# Fitting a minibinder to a Rieske domain

Let's begin with a tryptophan. It sits in a loop, followed by a leucine and a histidine, with several glutamates just before it in the chain. That stretch belongs to our target, a Rieske domain-containing protein from Actinomycetes.

Here is the target: MSTPGSTDGWVRVCRLVALGEDEPVHVDIGQCPVCLVRAGGALYALRDECTHQAVPLSEGEVAGGAIECWLHGSRFDLVTGRVLSPPATRPVTVYGVRTCGEDVFVHLGKGERDSVPG

And here is our starting minibinder, 72 residues long: GLAKARNVYKAVKELAREAGRPVRIDIDVEEYYYGVYIINERTGEIKYLEFLKAQLARMTPAEIRELVRRRQ

Predicted complex (target, then binder):
Amino acid sequence: MSTPGSTDGWVRVCRLVALGEDEPVHVDIGQCPVCLVRAGGALYALRDECTHQAVPLSEGEVAGGAIECWLHGSRFDLVTGRVLSPPATRPVTVYGVRTCGEDVFVHLGKGERDSVPG
Amino acid sequence: GLAKARNVYKAVKELAREAGRPVRIDIDVEEYYYGVYIINERTGEIKYLEFLKAQLARMTPAEIRELVRRRQ
């Protein structure tokens, strides 16, 4: 017996209207914490955990194509997950994200090449 | 635990946004207080504020925002 949304790896996580511009949102897919961001007309999905200290990135601020961890100010690029500002040194995992109709879907595995090594 | 520190972060960011100041925040979590560095990214100026954990524990988010406003 399969669960809804798991036959091709895309999981419906929320309505598009739930995502305000530059207002990150936390969702869980199984045990994976995901941060969703709507910014500059695009959607992004990242692991919702700062790689310096494990606080949720969704609790921080989105600006200038980056998301900032509130604890020590590490910044991560929304497109690639790469570190833009210390003290973090490791990138955050990025996930596939897309819309279908009015819904937002996330793919934790391989989306359209959204996982970025290094 | 860290919910009050996050409330301080949000207050600083909101007040800075209202003033048109691009800031970065670094919070040192100490035993009895939070040490909060506010770095103005346009000018390089750094402001440092300390907030006692015991005081913040008794405050709502709105009260914390007002405290941050007064201290800046």
């Amino acid at each position: 017996m399969s669960t809804p949304g798991s036959t091709d790896g895309w999981v419906r996580v929320c309505r598009l209207v739930a995502l305000g511009e530059d207002e990150p949102v936390h969702v869980d897919i199984g045990q994976c914490p995901v941060c969703l961001v709507r910014a500059g007309g695009a959607l992004y999905a990242l692991r919702d955990e700062c790689t310096h200290q494990a606080v949720p990135l969704s609790e921080g601020e989105v600006a200038g194509g980056a998301i900032e961890c509130w604890l020590h100010g590490s910044r991560f690029d929304l497109v690639t997950g790469r570190v833009l500002s210390p003290p973090a040194t490791r990138p955050v995992t990025v996930y596939g994200v897309r819309t279908c109709g009015e819904d937002v879907f996330v793919h934790l595995g391989k989306g359209e090449r959204d996982s970025v090594p290094g | 635990g860290l919910a009050k520190a996050r409330n301080v972060y949000k207050a600083v960011k909101e007040l800075a946004r209202e003033a048109g100041r691009p800031v970065r925040i670094d919070i040192d979590v100490e035993e009895y207080y939070y040490g909060v560095y506010i770095i103005n990214e346009r000018t390089g100026e750094i402001k440092y504020l300390e907030f006692l954990k015991a005081q913040l524990a008794r405050m709502t988010p709105a009260e914390i925002r007002e405290l941050v406003r007064r201290r800046q």

Every structure and every change in binding you'll meet is a computer prediction, and none is an observation. In each step we make one substitution in the binder and compare the result with the running best. At the outset, the model cannot settle on where the binder sits.

## I27V

We start in the binder's first strand, shortening I27 to valine. With the binder unplaced, the isoleucine has no known partners. The substitution is predicted to diminish binding. The variant is just as hard to place, so contacts offer no explanation, and we keep isoleucine.

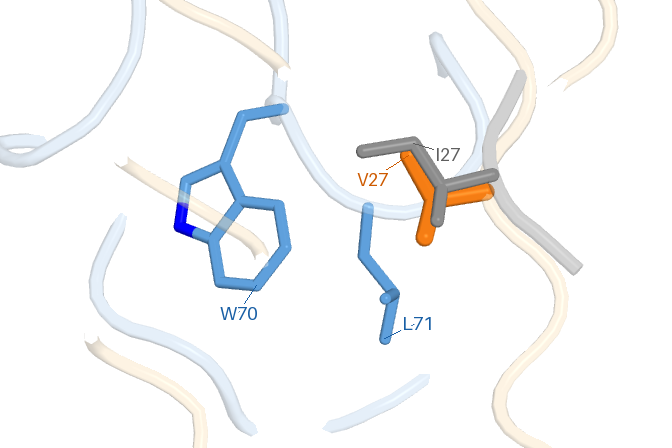
I27V beside target W70 and L71, with the old side chain in gray, the new one in orange and target residues in blue. Only one of the repeated predictions is pictured each time, with dashes for its possible hydrogen bonds; the discussion ignores those that don't recur across predictions.

## R6Y

In the first helix, we exchange R6, also without defined contacts, for tyrosine. Predicted affinity stays about level. The tyrosine does lie against target E59 and W70 and hydrogen-bonds to the E59 backbone, but those contacts bring no clear advantage. Arginine stays.

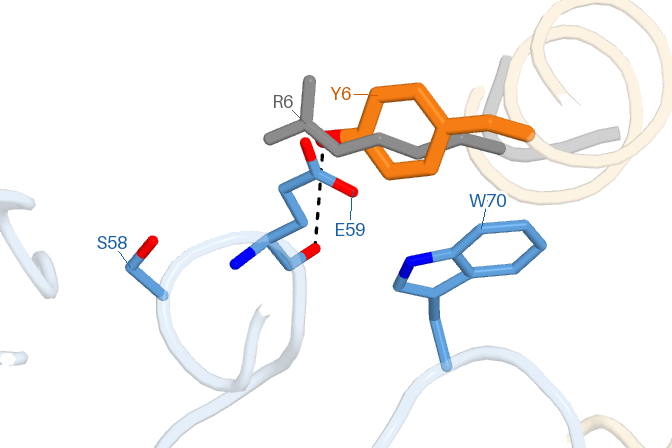
R6Y with target S58, E59 and W70.

## Y9Q

One turn along, Y9 has no assignable partners yet, and we make it glutamine. This is predicted to leave binding essentially unchanged. Neither version docks convincingly, so we learn little about the ring and stay with the starting design.

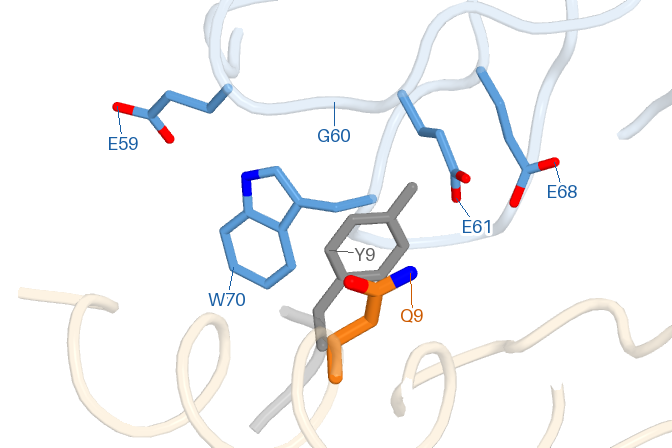
Y9Q near target E61, E68 and W70.

## I25F

Back on the strand, I25, whose surroundings are equally uncertain, becomes phenylalanine. Predicted affinity decreases. No dependable arrangement emerges to tell us why, and we drop the substitution.

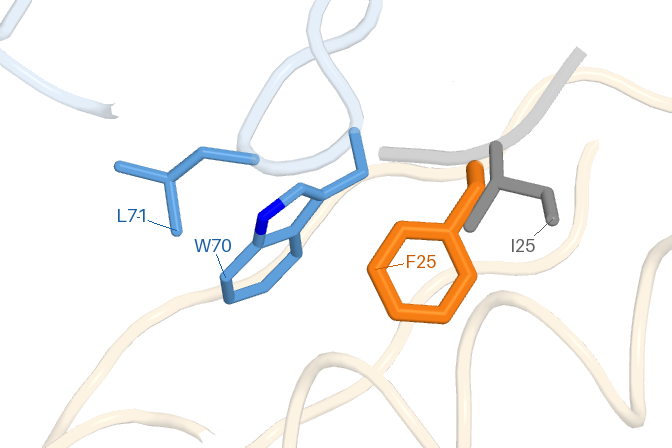
I25F alongside target W70 and L71.

## D26S

Next door, we replace D26, again without established contacts, with serine. This is predicted to boost binding. The serine rests against target H72, and we now have a modelled interface to reason from. Perhaps a small, neutral side chain lets the strand approach a glutamate-rich site more easily than an aspartate does. D26S becomes the running best.

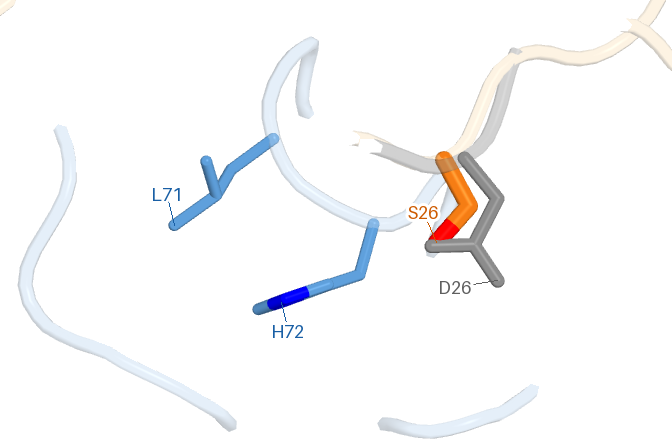
D26S with target L71 and H72.

## Y9M

In this design, the binder's Y9 lies against target W70 and hydrogen-bonds to E68. We try methionine. Predicted affinity decreases sharply, and the model loses track of the binder's position. Methionine is hydrophobic, but it has neither ring nor hydroxyl, and the docked arrangement probably relies on one or both. Tyrosine remains.

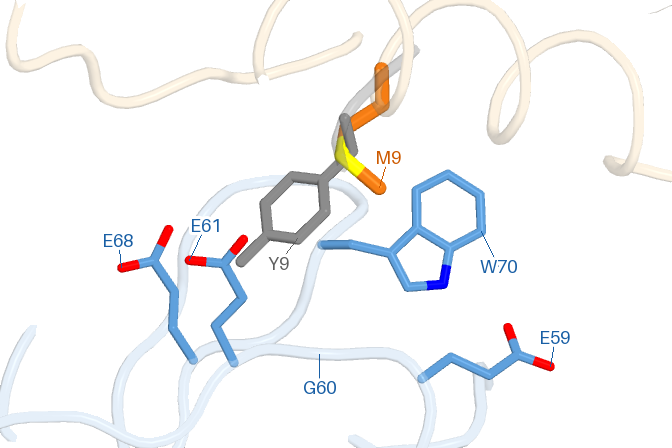
Y9M among target E61, E68 and W70.

## D28S

Now D28, a strand residue that only grazes target H72, becomes serine. Predicted affinity hardly moves. The serine makes no lasting contact, which suggests that this position is at the fringe of the site. We keep the aspartate.

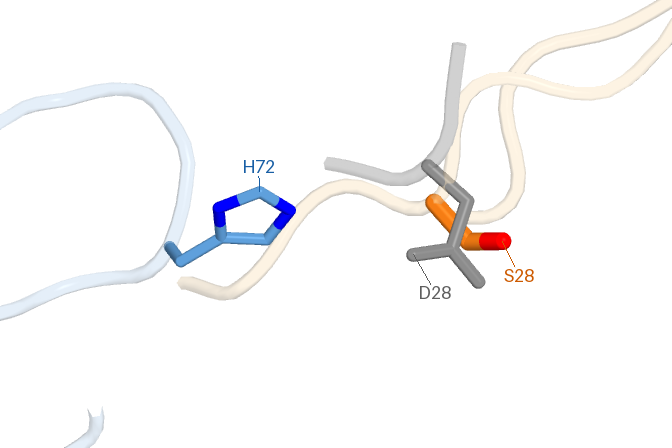
D28S near target H72.

## Y9I

We return to Y9, with its contacts to target W70 and E68, and put in isoleucine. The substitution is predicted to diminish binding greatly. Once again there is no reliable docking. A branched hydrocarbon cannot hydrogen-bond to E68 and probably matches the flat tryptophan less well, so Y9 stays.

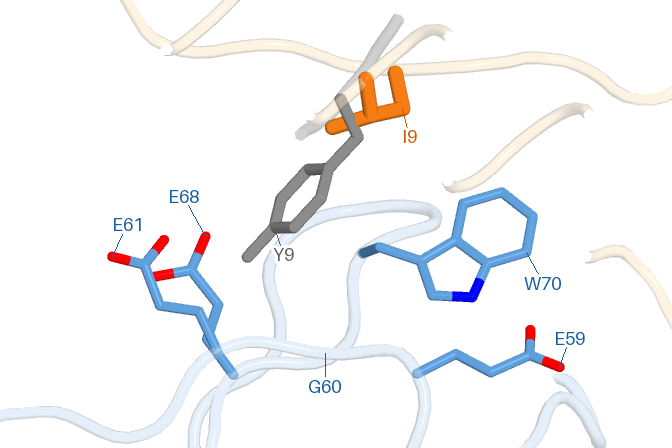
Y9I with target E61, E68 and W70.

## R6Q

The binder's R6 now leans on target E59 and W70 and hydrogen-bonds to the E59 backbone. With glutamine in its place, predicted affinity decreases. The binder's location becomes uncertain. The shorter side chain may cover this surface less well, though we have no contacts to check, and we retain arginine.

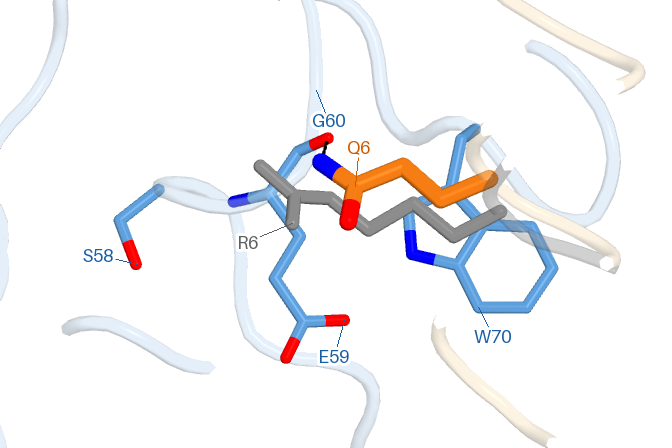
R6Q near target E59, G60 and W70.

## L2F

Near the binder's N-terminus, L2 reaches from a loop to touch target W70. We enlarge it to phenylalanine. This is predicted to diminish binding, and the complex is no longer well defined. You might expect two aromatic rings to pair well, but leucine may simply fit the available space better. We leave it in place.

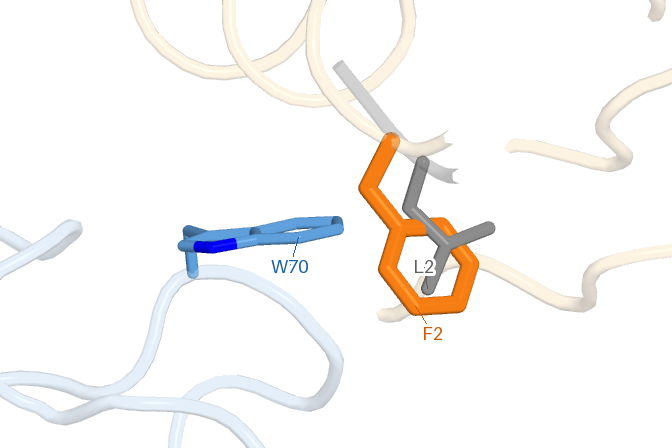
L2F beside target W70.

## R6P

Consider R6 again, lying across target E59 and W70 with its hydrogen bond to the E59 backbone. This time it becomes proline. Predicted affinity increases.

Proline gives up the hydrogen bond but still touches both residues, and the binder's Y9 now packs against target E68 too. The binder's R24 and I25 lose their contacts with target G73, while its K13 is no longer close to the similarly charged target R75. Proline is often tolerated near the start of a helix, and its rigid ring may seat this one more favorably. We carry R6P forward with D26S.

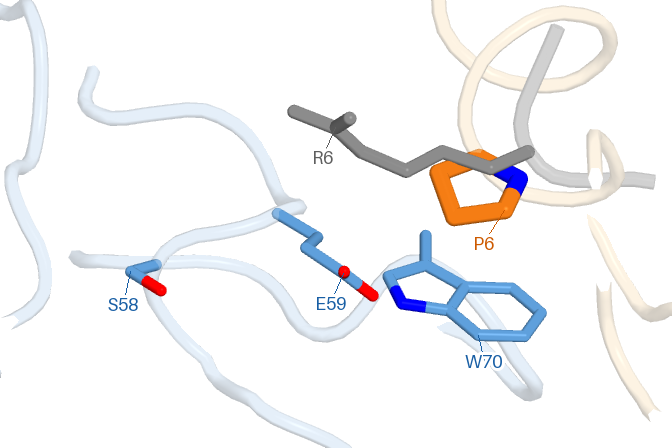
R6P with target S58, E59 and W70.

## Y9K

Y9 now nestles among target G60, E61, E68 and W70, still hydrogen-bonded to E68. We substitute lysine. Predicted affinity decreases steeply, and the model finds no placement it trusts. Even beside glutamates, a positive charge apparently cannot replace tyrosine's ring and hydroxyl. The earlier indifference to glutamine probably reflects a binder that had yet to dock. We keep Y9.

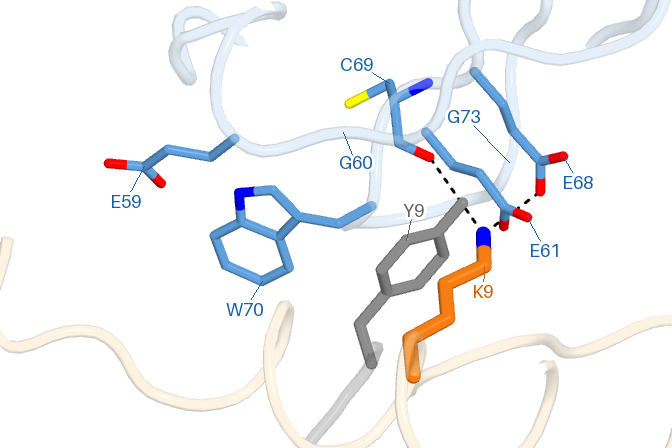
Y9K among target G60, E61, E68 and W70.

## S26R

The binder's S26 only brushes target L71 and H72. We change it to arginine, which is predicted to diminish binding severely. The arginine does pack against H72, so the contact alone doesn't explain this. Serine has now outperformed both an acid and a base, suggesting a preference for something small and uncharged, and it stays.

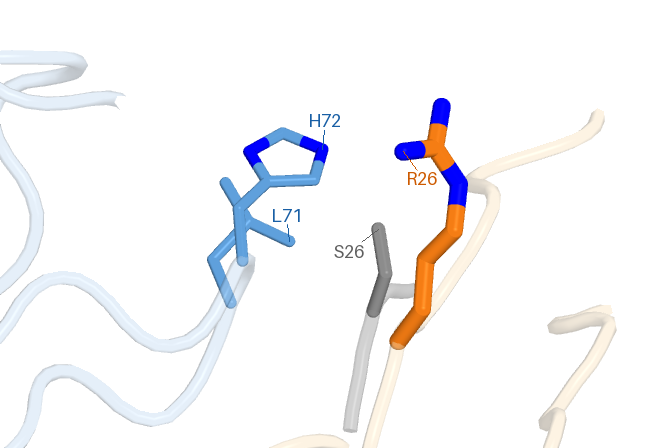
S26R with target L71 and H72.

## P6K

Next we exchange P6, resting on target E59 and W70, for lysine. We get a large decrease in predicted affinity. Yet lysine keeps both contacts and adds a salt bridge to E59. The binder's I25 also regains a backbone hydrogen bond with target G73, and its E41 pairs with target R75. These additions don't account for the result; proline's shape and rigidity may matter more. We hold on to proline.

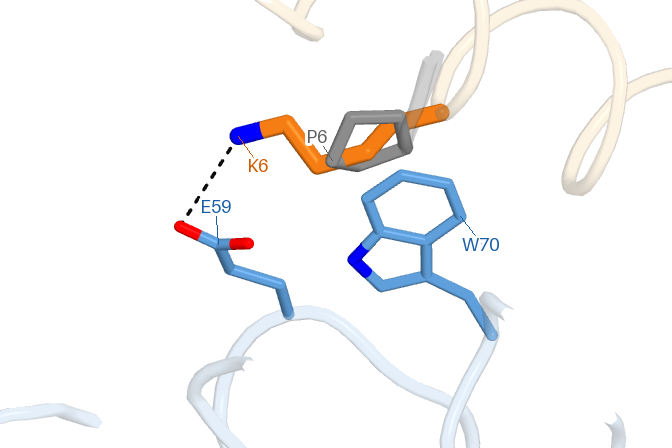
P6K with target E59 and W70.

## I25H

On the strand, I25 makes only glancing contact with target L71, H72 and G73. We try histidine. The substitution is predicted to boost binding.

Histidine packs against target W70 and hydrogen-bonds to its backbone, although the binder's K13 loses a salt bridge to target E61. A ring with a polar nitrogen plausibly suits this spot because it can do both jobs. Phenylalanine could not supply that bond, though we tried it in an undocked design. I25H joins the running best.

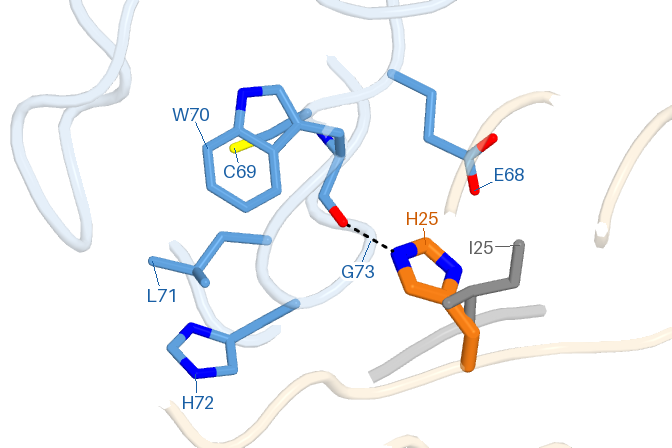
I25H near target W70, L71, H72 and G73.

## E14A

The helix residue E14 has no persistent contact with the target. When we trim it to alanine, predicted affinity increases. Alanine makes no steady contact either, so the effect is presumably indirect. It favors helices, and losing a negative charge may ease the approach to an acidic site. We adopt E14A.

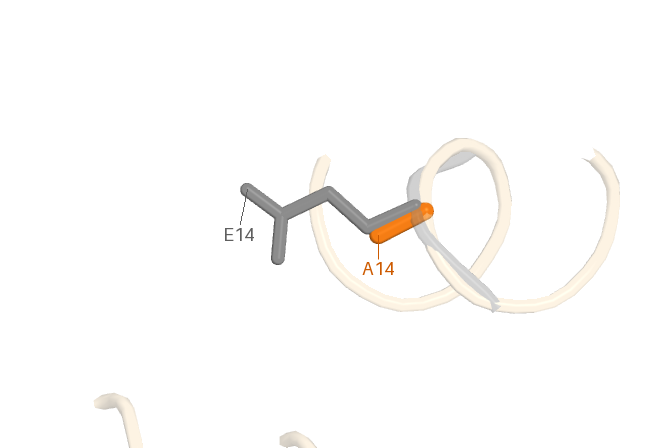
E14A, with no target residue close enough to be drawn.

## Q55E

In the binder's second helix, Q55 has no regular partner on the target, and we make it glutamate. Predicted affinity is much the same. The glutamate finds no partner either, and its charge may be too remote to matter. Glutamine stays.

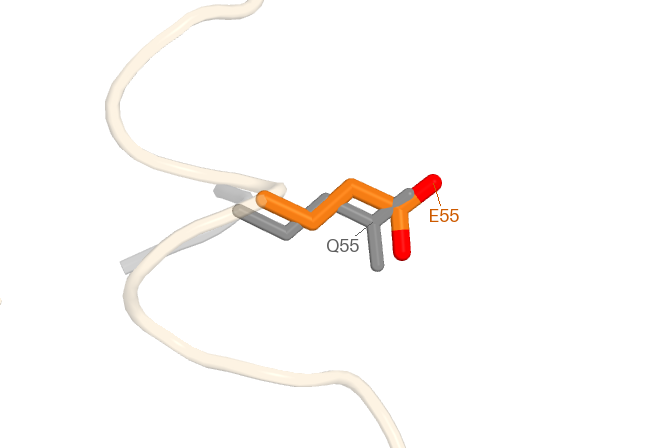
Q55E, with no target residue near enough to show.

## P6T

We come back to P6, against target E59 and W70, and try threonine. This is predicted to diminish binding. Threonine touches the same residues, but the binder's Y9 stops packing against target E68, while its K13 comes to rest on E61. Compactness alone seems insufficient; proline's ring may position the helix better. We keep P6.

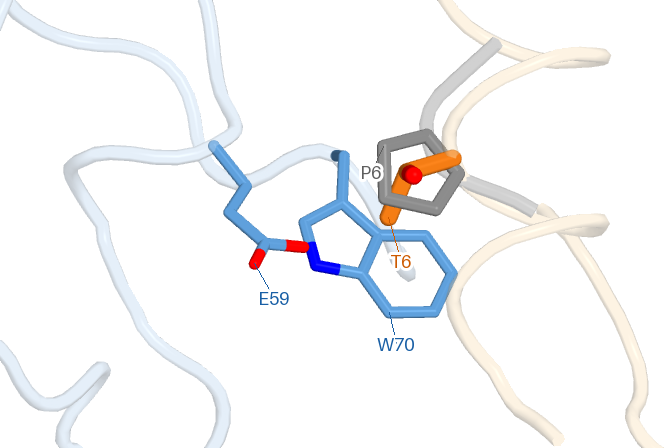
P6T with target E59 and W70.

## What this target wants

The best design carries R6P+E14A+I25H+D26S. Its predicted affinity is far above that of the start, and its interface is modelled with confidence.

Here is its sequence: GLAKAPNVYKAVKALAREAGRPVRHSIDVEEYYYGVYIINERTGEIKYLEFLKAQLARMTPAEIRELVRRRQ

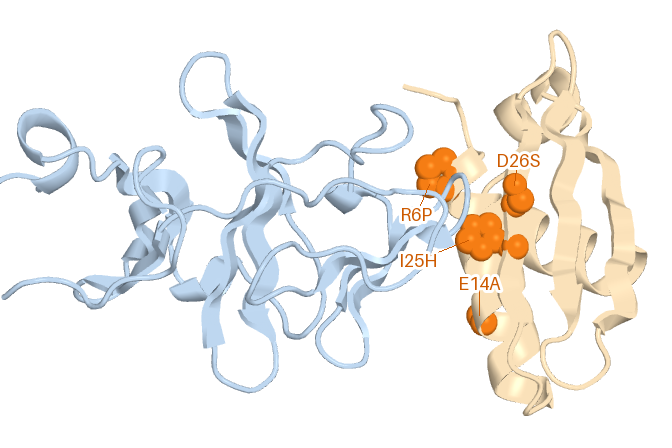
The final complex, with the target in pale blue, the binder in pale orange and side chains that differ from the start as orange spheres.

So we return to the tryptophan. The predictions favor surrounding target W70 with the binder's L2, A5, P6, Y9, H25 and I27. On the helix side, they prefer leucine to phenylalanine at position 2, rigid proline at 6, and tyrosine at 9, where the ring packs and the hydroxyl can bond to target E68. Farther along, the binder's K13 and R17 form salt bridges with target E68 and E61, respectively, although we never varied either.

On the strand, the predictions favor histidine at 25, which can both pack and hydrogen-bond, and small, neutral serine at 26. Isoleucine at 27 lies against target W70 and L71, while its backbone hydrogen-bonds to L71 and H72. Away from direct contact, alanine is preferred to glutamate at 14.

Above all, the predictions argue against giving up Y9 in the docked binder, or putting lysine at 6 or arginine at 26. Around this tryptophan, they appear to reward a close-fitting shape more than an added positive charge.